Designing a small helical binder for a HigA antitoxin

The binder covers a patch of target helices and loops where nonpolar side chains lie beside several glutamates. The target is an addiction module antidote protein of the HigA family, from Pseudomonadota, and the binder is a 65-residue miniprotein. Every structure here is modelled, and each effect on binding comes from a calculated interface score, not an experiment.

Target sequence: MVKTHGNEFRPDYAVAPGEVLGEELEVRGMTQQELAKRTGLSPNYIVSVVQAKSSITPETALKFERTLGMPADYWLNLESEYQQALPWDYE

Starting binder: MEERIKEIYKELRELKQEYADIILTIYIFFKKKGDKEGRKKAAKEAYKYFREKEEELEKELEELQ

Modelled complex:
């Protein structure tokens, strides 16, 4: 993987919450459509989260906790870390 | 007793947090290796392990209630 200026450094080591969500659905044998139904979220929104095109909001994180059992703070921390990892300017 | 019930809920919450942390660790580790099959296998094993532990506690909780 590419990491920094060298050909071995990559900023794509940042893990979007949607990547973890996709893994979780696969492990459970749950489709994105089934997750949408159980959470009350639209299927298009679920797809956008899995593809890292939409952020996880506190409301969404709570719905994921109720449906998947993984704490809402877990999802929100992943989102926060992902957003901070995208820019490299300063912390 | 009521204190055991509270302890079981705490243990379940801790198991869910540990599971979430392990799944992230597996994803990052195997993504860096480019080992998709290893990732899927490890993730399934982690899920099975934590579900077994949760089910034991859930059964105890049901018997206390």
């Amino acid at each position: 993987m590419v990491k920094t200026h060298g050909n071995e450094f990559r900023p794509d080591y940042a893990v979007a919450p949607g990547e973890v969500l996709g893994e979780e659905l696969e492990v459970r044998g749950m489709t994105q459509q089934e997750l949408a139904k159980r959470t009350g979220l639209s299927p298009n929104y679920i797809v956008s989260v899995v593809q890292a095109k939409s952020s996880i909001t506190p409301e969404t994180a709570l719905k994921f906790e109720r449906t998947l059992g993984m704490p809402a703070d877990y999802w929100l921390n992943l989102e926060s870390e992902y957003q901070q990892a995208l820019p490299w300017d300063y912390e | 007793m009521e204190e055991r019930i509270k302890e079981i809920y705490k243990e379940l919450r801790e198991l869910k947090q540990e599971y979430a942390d392990i799944i992230l660790t597996i994803y990052i580790f195997f993504k860096k290796k480019g080992d998709k099959e290893g990732r899927k296998k490890a993730a399934k094993e982690a899920y099975k392990y934590f579900r077994e532990k949760e089910e034991e506690l859930e059964k105890e909780l049901e018997e206390l209630q």

Each round mutates the working design, the best so far, and is judged against it.

Round 1 makes p.Tyr19Val in the binder's first helix. The tyrosine hydrogen-bonds to target Glu24 and rests against it and Met70. Can a small nonpolar residue serve here?

Prediction: Binding is much weaker, and no reliable bound arrangement emerges. Valine probably lacks the reach to cover this surface, and its side chain cannot hydrogen-bond.

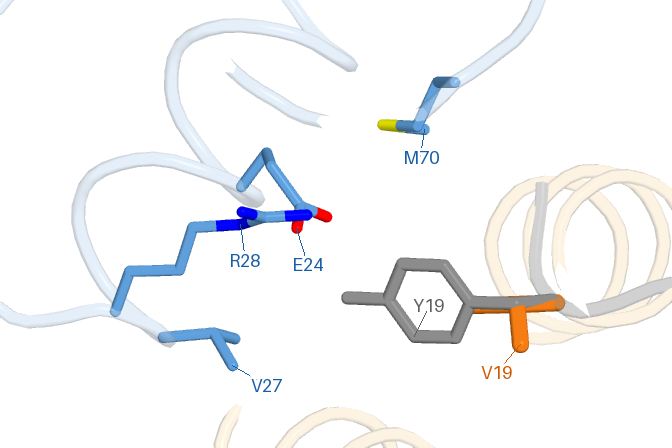
Binder p.Tyr19Val, overlaid on the earlier pose near target Glu24 and Met70, with the old side chain gray, the new one orange and target residues blue. Throughout, dashed lines are the polar contacts of just the one model drawn; a bond that most other predictions lack is treated as absent in the text.

Round 2 combines p.Leu24Met and p.Tyr27Leu, both in the first helix. Binder Leu24 touches target Val15 and Leu78, while binder Tyr27 lies against target Val15 and Glu19, hydrogen-bonding to the latter. How does the pair fare?

Prediction: The modelled interface deteriorates. The methionine keeps the same partners, and the new leucine meets target Val15, Val20 and Glu23 but loses Glu19. Either mutation could be responsible.

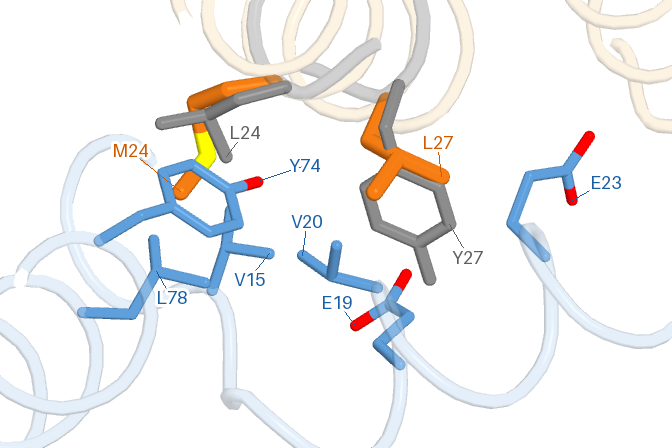
Binder p.Leu24Met and p.Tyr27Leu near target Val15, Glu19, Val20 and Leu78.

Round 3 pairs p.Tyr19Val with p.Ala20Leu. Next to the tyrosine's contacts with target Glu24 and Met70, the alanine touches target Tyr74 and hydrogen-bonds to it through the backbone. What happens when the bulk moves one position along?

Prediction: The effect is strongly negative, with no dependable pose. The valine did this alone, so the leucine's own effect is hidden.

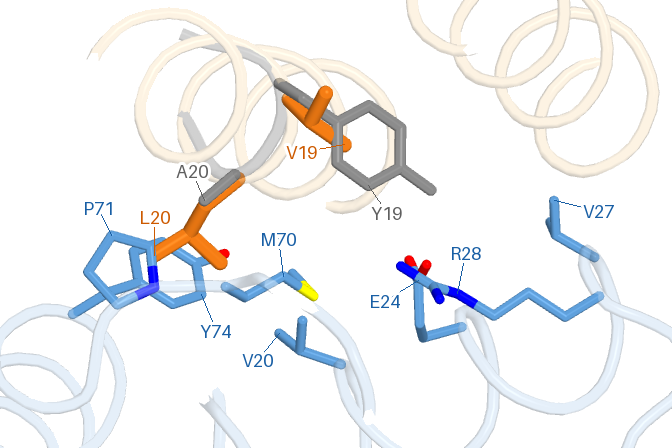
Binder p.Tyr19Val and p.Ala20Leu, overlaid on the earlier pose near target Glu24, Met70 and Tyr74.

Round 4 brings p.Lys31Gln and, in the second helix, p.Lys44Asp. Binder Lys31 forms a salt bridge with target Glu19, and binder Lys44 only grazes target Val27. Do these charges matter?

Prediction: The pair is very harmful, leaving the binder's placement uncertain. Making it more negative plausibly suits this acidic surface poorly, though the blame cannot be divided.

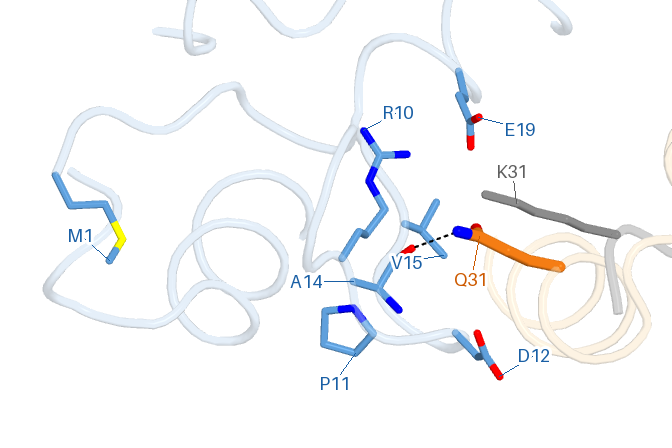
Binder p.Lys31Gln near target Ala14, Val15 and Glu19.

Round 5 tries p.Lys16Arg in the first helix and p.Ala43Leu in the second. The lysine touches target Gly69, and the alanine target Glu23. What do larger side chains do?

Prediction: Binding is about the same. Both keep their partners, while binder Lys40 stops resting against target Glu26. The extra bulk finds nothing new, and the mutations are not kept.

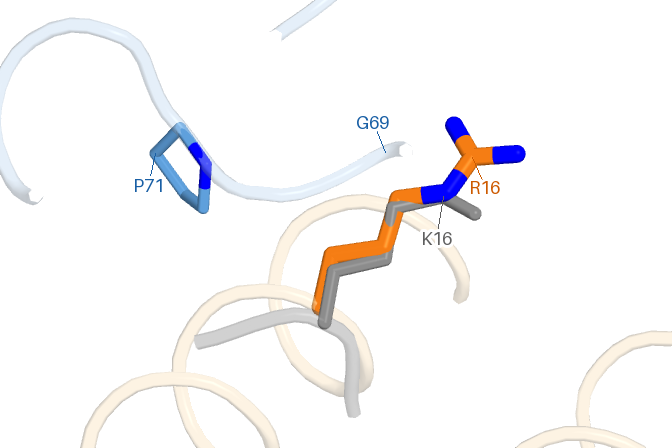
Binder p.Lys16Arg near target Gly69 and Pro71.

Round 6 makes p.Tyr19Arg. Could a positive side chain replace the tyrosine against target Glu24 and Met70?

Prediction: The variant is far inferior by the score and has no trustworthy pose. Although arginine could in principle pair with the glutamate, charge seems no substitute for the ring's shape.

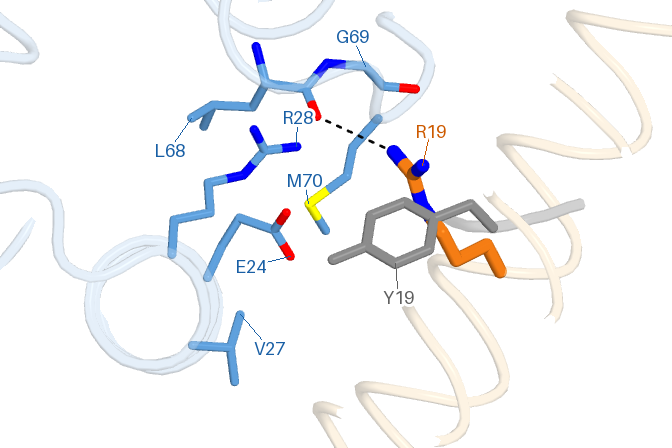
Binder p.Tyr19Arg near target Glu24, Arg28 and Met70.

Round 7 tests p.Ala20Met alone, where the alanine sits against target Tyr74. What does a long, flexible side chain do here?

Prediction: Binding is weaker. The methionine retains the packing and backbone hydrogen bond with target Tyr74 and also reaches Met70. More contact need not mean a better fit, and it may crowd the helix away from the target.

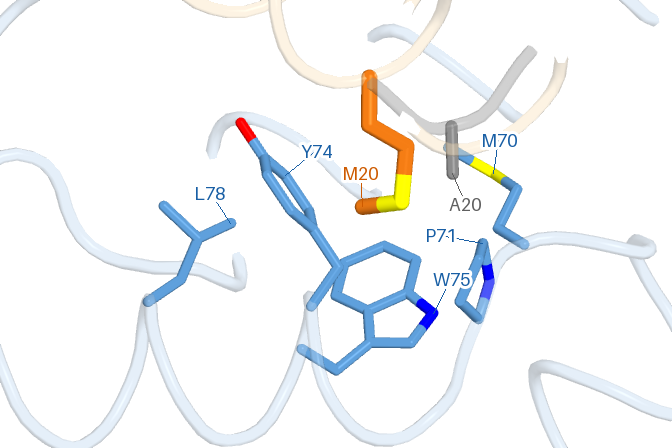
Binder p.Ala20Met near target Met70, Pro71 and Tyr74.

Round 8 makes p.Tyr27Ile, replacing the ring that touches target Val15 and hydrogen-bonds to Glu19. How does a branched nonpolar residue compare?

Prediction: The modelled interface improves, and this becomes the working design. The hydrogen bond goes, but isoleucine contacts target Val15, Glu19, Val20 and Glu23, and binder Arg39 gains a salt bridge to Glu19. A compact side chain probably fits the valines better and leaves the glutamate accessible.

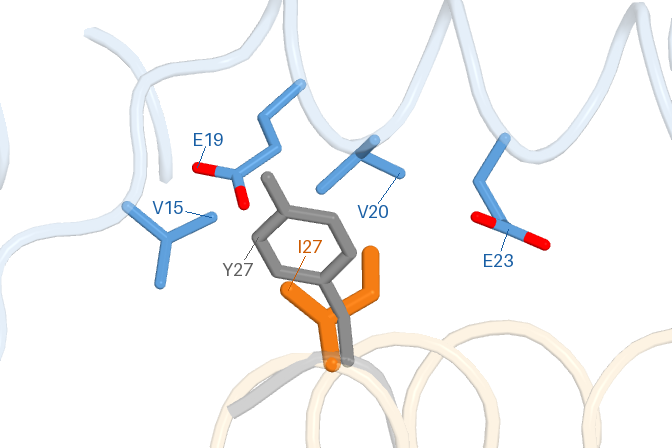
Binder p.Tyr27Ile among target Val15, Glu19, Val20 and Glu23.

Round 9 joins p.Tyr19Leu with p.Arg39Glu. The tyrosine contacts target Glu24 and Met70, while the arginine, in the second helix, bridges to target Glu19 and Glu23. What follows from changing both?

Prediction: The effect is strongly negative, and the model cannot place the binder with confidence. Losing the ring and facing glutamates with another glutamate are both plausible causes.

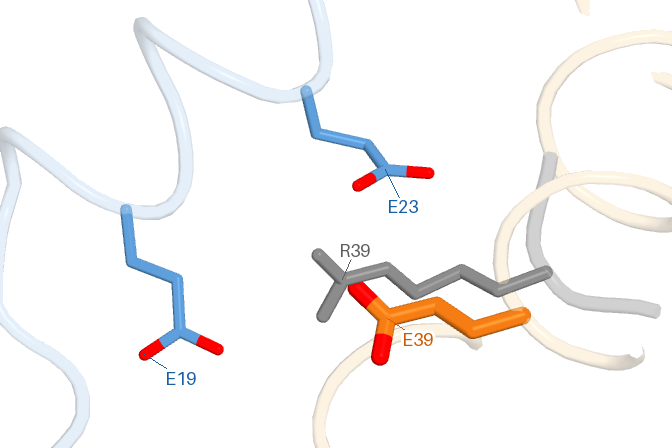
Binder p.Arg39Glu near target Glu19 and Glu23.

Round 10 makes p.Tyr19Glu. How does an acid do in the tyrosine's place beside target Glu24 and Met70?

Prediction: Binding is weaker. The new glutamate lies near target Glu24, which probably repels it, and the tyrosine's contacts vanish. Binder Arg13 gains a salt bridge to target Glu65 and touches Pro71, while binder Lys16 approaches the like-charged target Arg28.

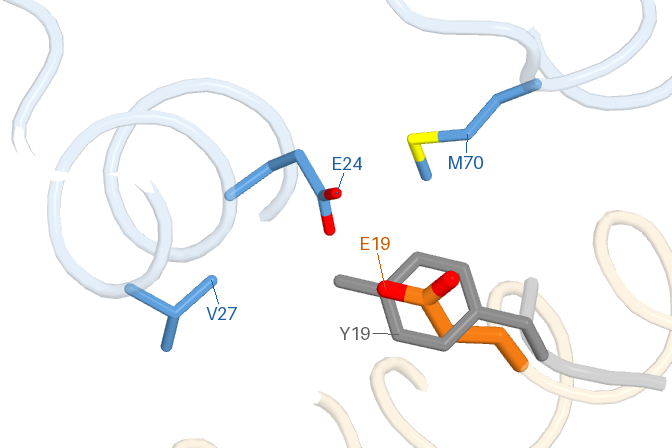
Binder p.Tyr19Glu near target Glu24, Val27 and Met70.

Round 11 tries p.Leu24Phe, where the leucine lies against target Val15 and Leu78. Does this nonpolar site suit a ring?

Prediction: The modelled interface deteriorates sharply. Phenylalanine keeps both partners, but binder Ile27 loses target Glu19 and binder Ala43 loses target Glu23. The ring may wedge neighbouring contacts apart.

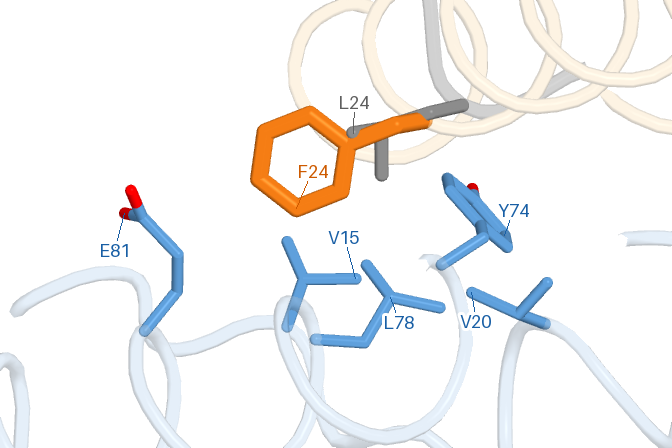
Binder p.Leu24Phe near target Val15, Tyr74 and Leu78.

Round 12 makes p.Gln17Tyr in the first helix, where glutamine only brushes target Pro71. What does a ring do at this loose contact?

Prediction: The mutation is harmless but no real gain, and is not kept. The tyrosine touches target Pro71 and Asp73, hydrogen-bonding to the latter. Binder Lys16 also reaches Pro71, while binder Lys32 leaves target Tyr13. The contacts do not explain why the score holds level.

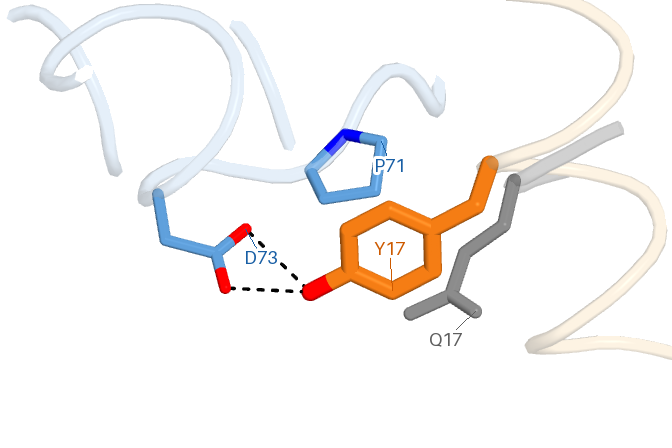
Binder p.Gln17Tyr near target Pro71 and Asp73.

Round 13 combines p.Lys31Val and p.Lys32Met. The first lysine forms a salt bridge with target Glu19, and the second leans on target Tyr13. Can nonpolar residues take over?

Prediction: The pair is inferior by the score. Valine touches target Tyr13, and methionine finds no lasting partner. The lost salt bridge is a likely cause, though it is not tested alone.

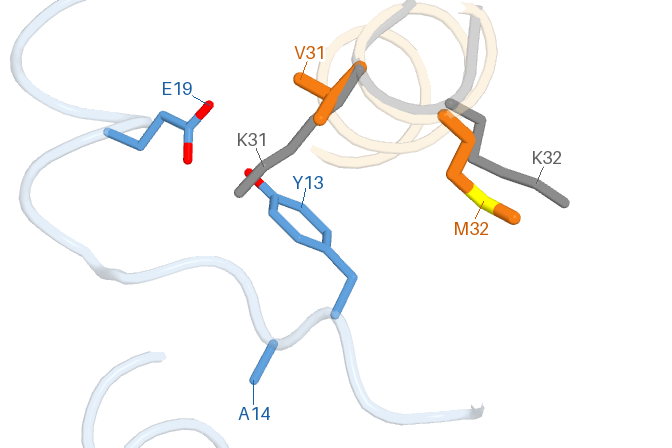
Binder p.Lys31Val and p.Lys32Met near target Tyr13, Ala14 and Glu19.

Round 14 makes p.Leu24Tyr. How does a ring with a hydroxyl compare with leucine against target Val15 and Leu78?

Prediction: It is harmful, though less so than phenylalanine. Tyrosine keeps only target Leu78, and binder Ile27 again loses target Glu19. Both rings seem too bulky, but the contacts leave their difference unexplained.

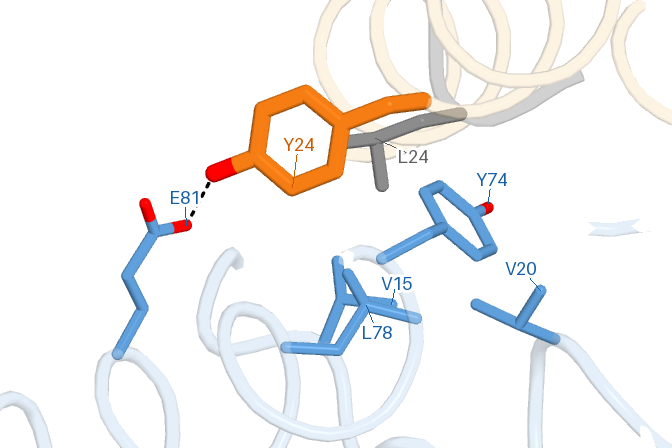
Binder p.Leu24Tyr near target Val15, Tyr74 and Leu78.

Round 15 pairs p.Ala20Val with p.Ile27Gly. The alanine now touches target Met70 and Tyr74, and the isoleucine spans target Val15, Glu19, Val20 and Glu23. What comes of enlarging one and removing the other's side chain?

Prediction: Binding is weaker. Valine adds target Pro71 but loses the backbone hydrogen bond to Tyr74, and glycine scarcely reaches Val15. Binder Arg39 gains packing against target Glu23. Crowding at one site or a gap at the other could explain the decline.

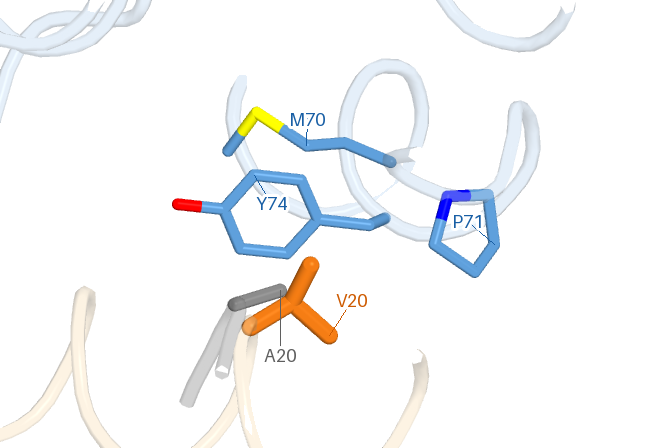
Binder p.Ala20Val near target Met70, Pro71 and Tyr74.

Round 16 tests p.Lys32Ser. Does the lysine's contact with target Tyr13 count?

Prediction: The effect is neutral, and the working design stands. Serine makes no persistent contact, so this one seems dispensable, which points toward binder Lys31 as the costlier loss in round 13.

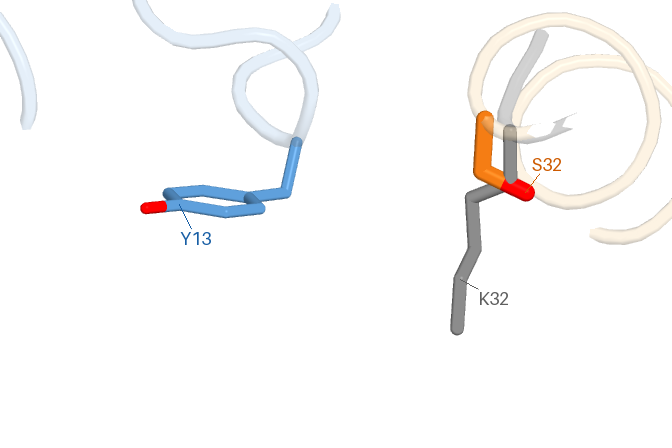
Binder p.Lys32Ser near target Tyr13.

Round 17 makes p.Ala20Gly, removing the methyl group that touches target Met70 and Tyr74. What happens with only backbone here?

Prediction: Binding is stronger, and the glycine is carried forward. The backbone hydrogen bond to target Tyr74 remains. Binder Arg13 gains a salt bridge to target Glu65 and touches Pro71, although binder Lys16 nears target Arg28. Glycine usually costs helix stability, but here it may let the helix settle closer, consistent with the results for larger residues.

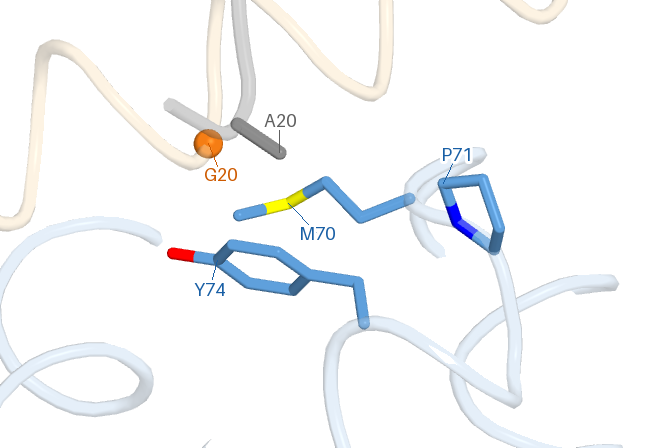
Binder p.Ala20Gly near target Met70, Pro71 and Tyr74.

Round 18 tries p.Tyr19His. Can a smaller polar ring reproduce the tyrosine's contacts with target Glu24 and Met70?

Prediction: The modelled interface deteriorates. Histidine hardly reaches either residue and the hydrogen bond disappears, though binder Ile23 now touches target Glu23. The ring is probably too short.

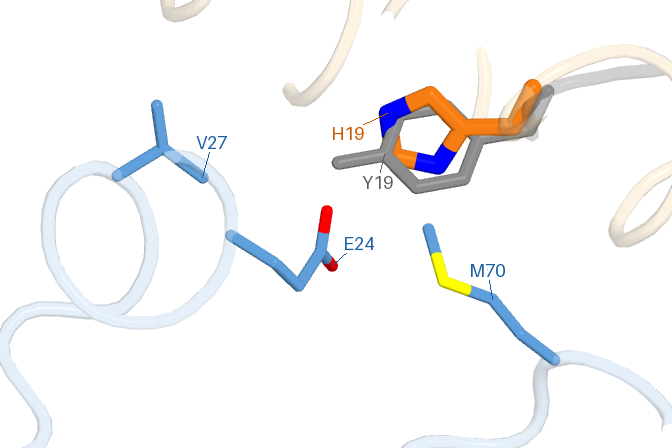
Binder p.Tyr19His near target Glu24, Val27 and Met70.

Round 19 combines p.Lys16Arg and p.Arg39Lys. The lysine touches target Gly69 and sits near Arg28, while the arginine bridges to target Glu19 and Glu23. Does exchanging one positive residue for the other matter?

Prediction: The pair is helpful, and both mutations are kept. Binder Arg16 stays on target Gly69 without the close approach to Arg28. Binder Lys39 gives up target Glu19 but packs against Glu23 and keeps that salt bridge. Reduced repulsion may contribute, but neither mutation can be credited alone.

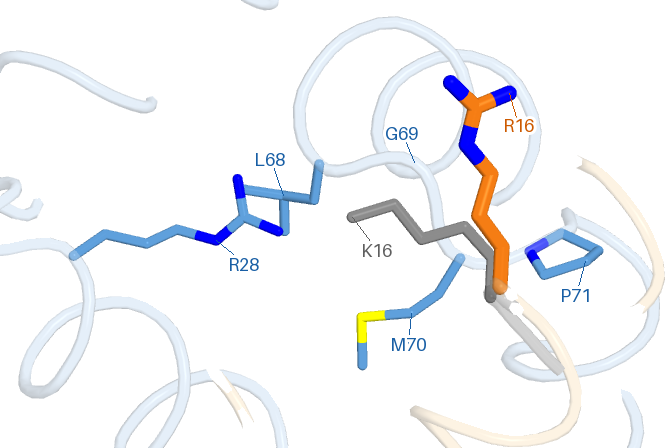
Binder p.Lys16Arg near target Arg28, Gly69 and Pro71.

The best design overall carries p.Lys16Arg, p.Ala20Gly, p.Tyr27Ile and p.Arg39Lys. Its predicted binding is much stronger than the starting binder's, and its interface is modelled with confidence.

Final binder: MEERIKEIYKELRELRQEYGDIILTIIIFFKKKGDKEGKKKAAKEAYKYFREKEEELEKELEELQ

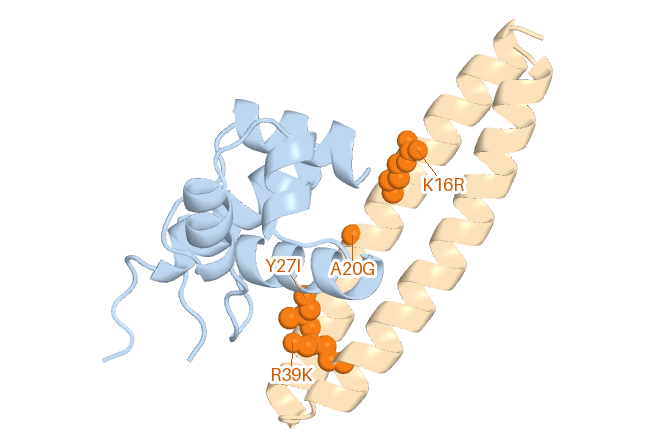
The final complex, with the target pale blue, the binder pale orange and side chains that differ from the start as orange spheres.

The predictions favor a closely fitted first helix. Binder position 19 wants tyrosine, covering target Met70 and hydrogen-bonding to Glu24, and every replacement tried scores lower. Position 20 does best as glycine, with its backbone bonded to target Tyr74. Around target Val15, medium-sized aliphatic residues are preferred: leucine at binder position 24, reaching target Leu78, and isoleucine at 27, reaching target Val20.

Around this core, the predictions favor positive side chains facing the target's acids, though these are never tested singly: binder Lys31 with target Glu19, Lys39 with Glu23, Lys40 with Glu26, and Arg13 with Glu65 and Asp73. Binder positions 17 and 32 appear tolerant. The changes to avoid are added bulk at binder position 20, rings at 24, loss of the tyrosine at 19, and negative charge facing the target's glutamates.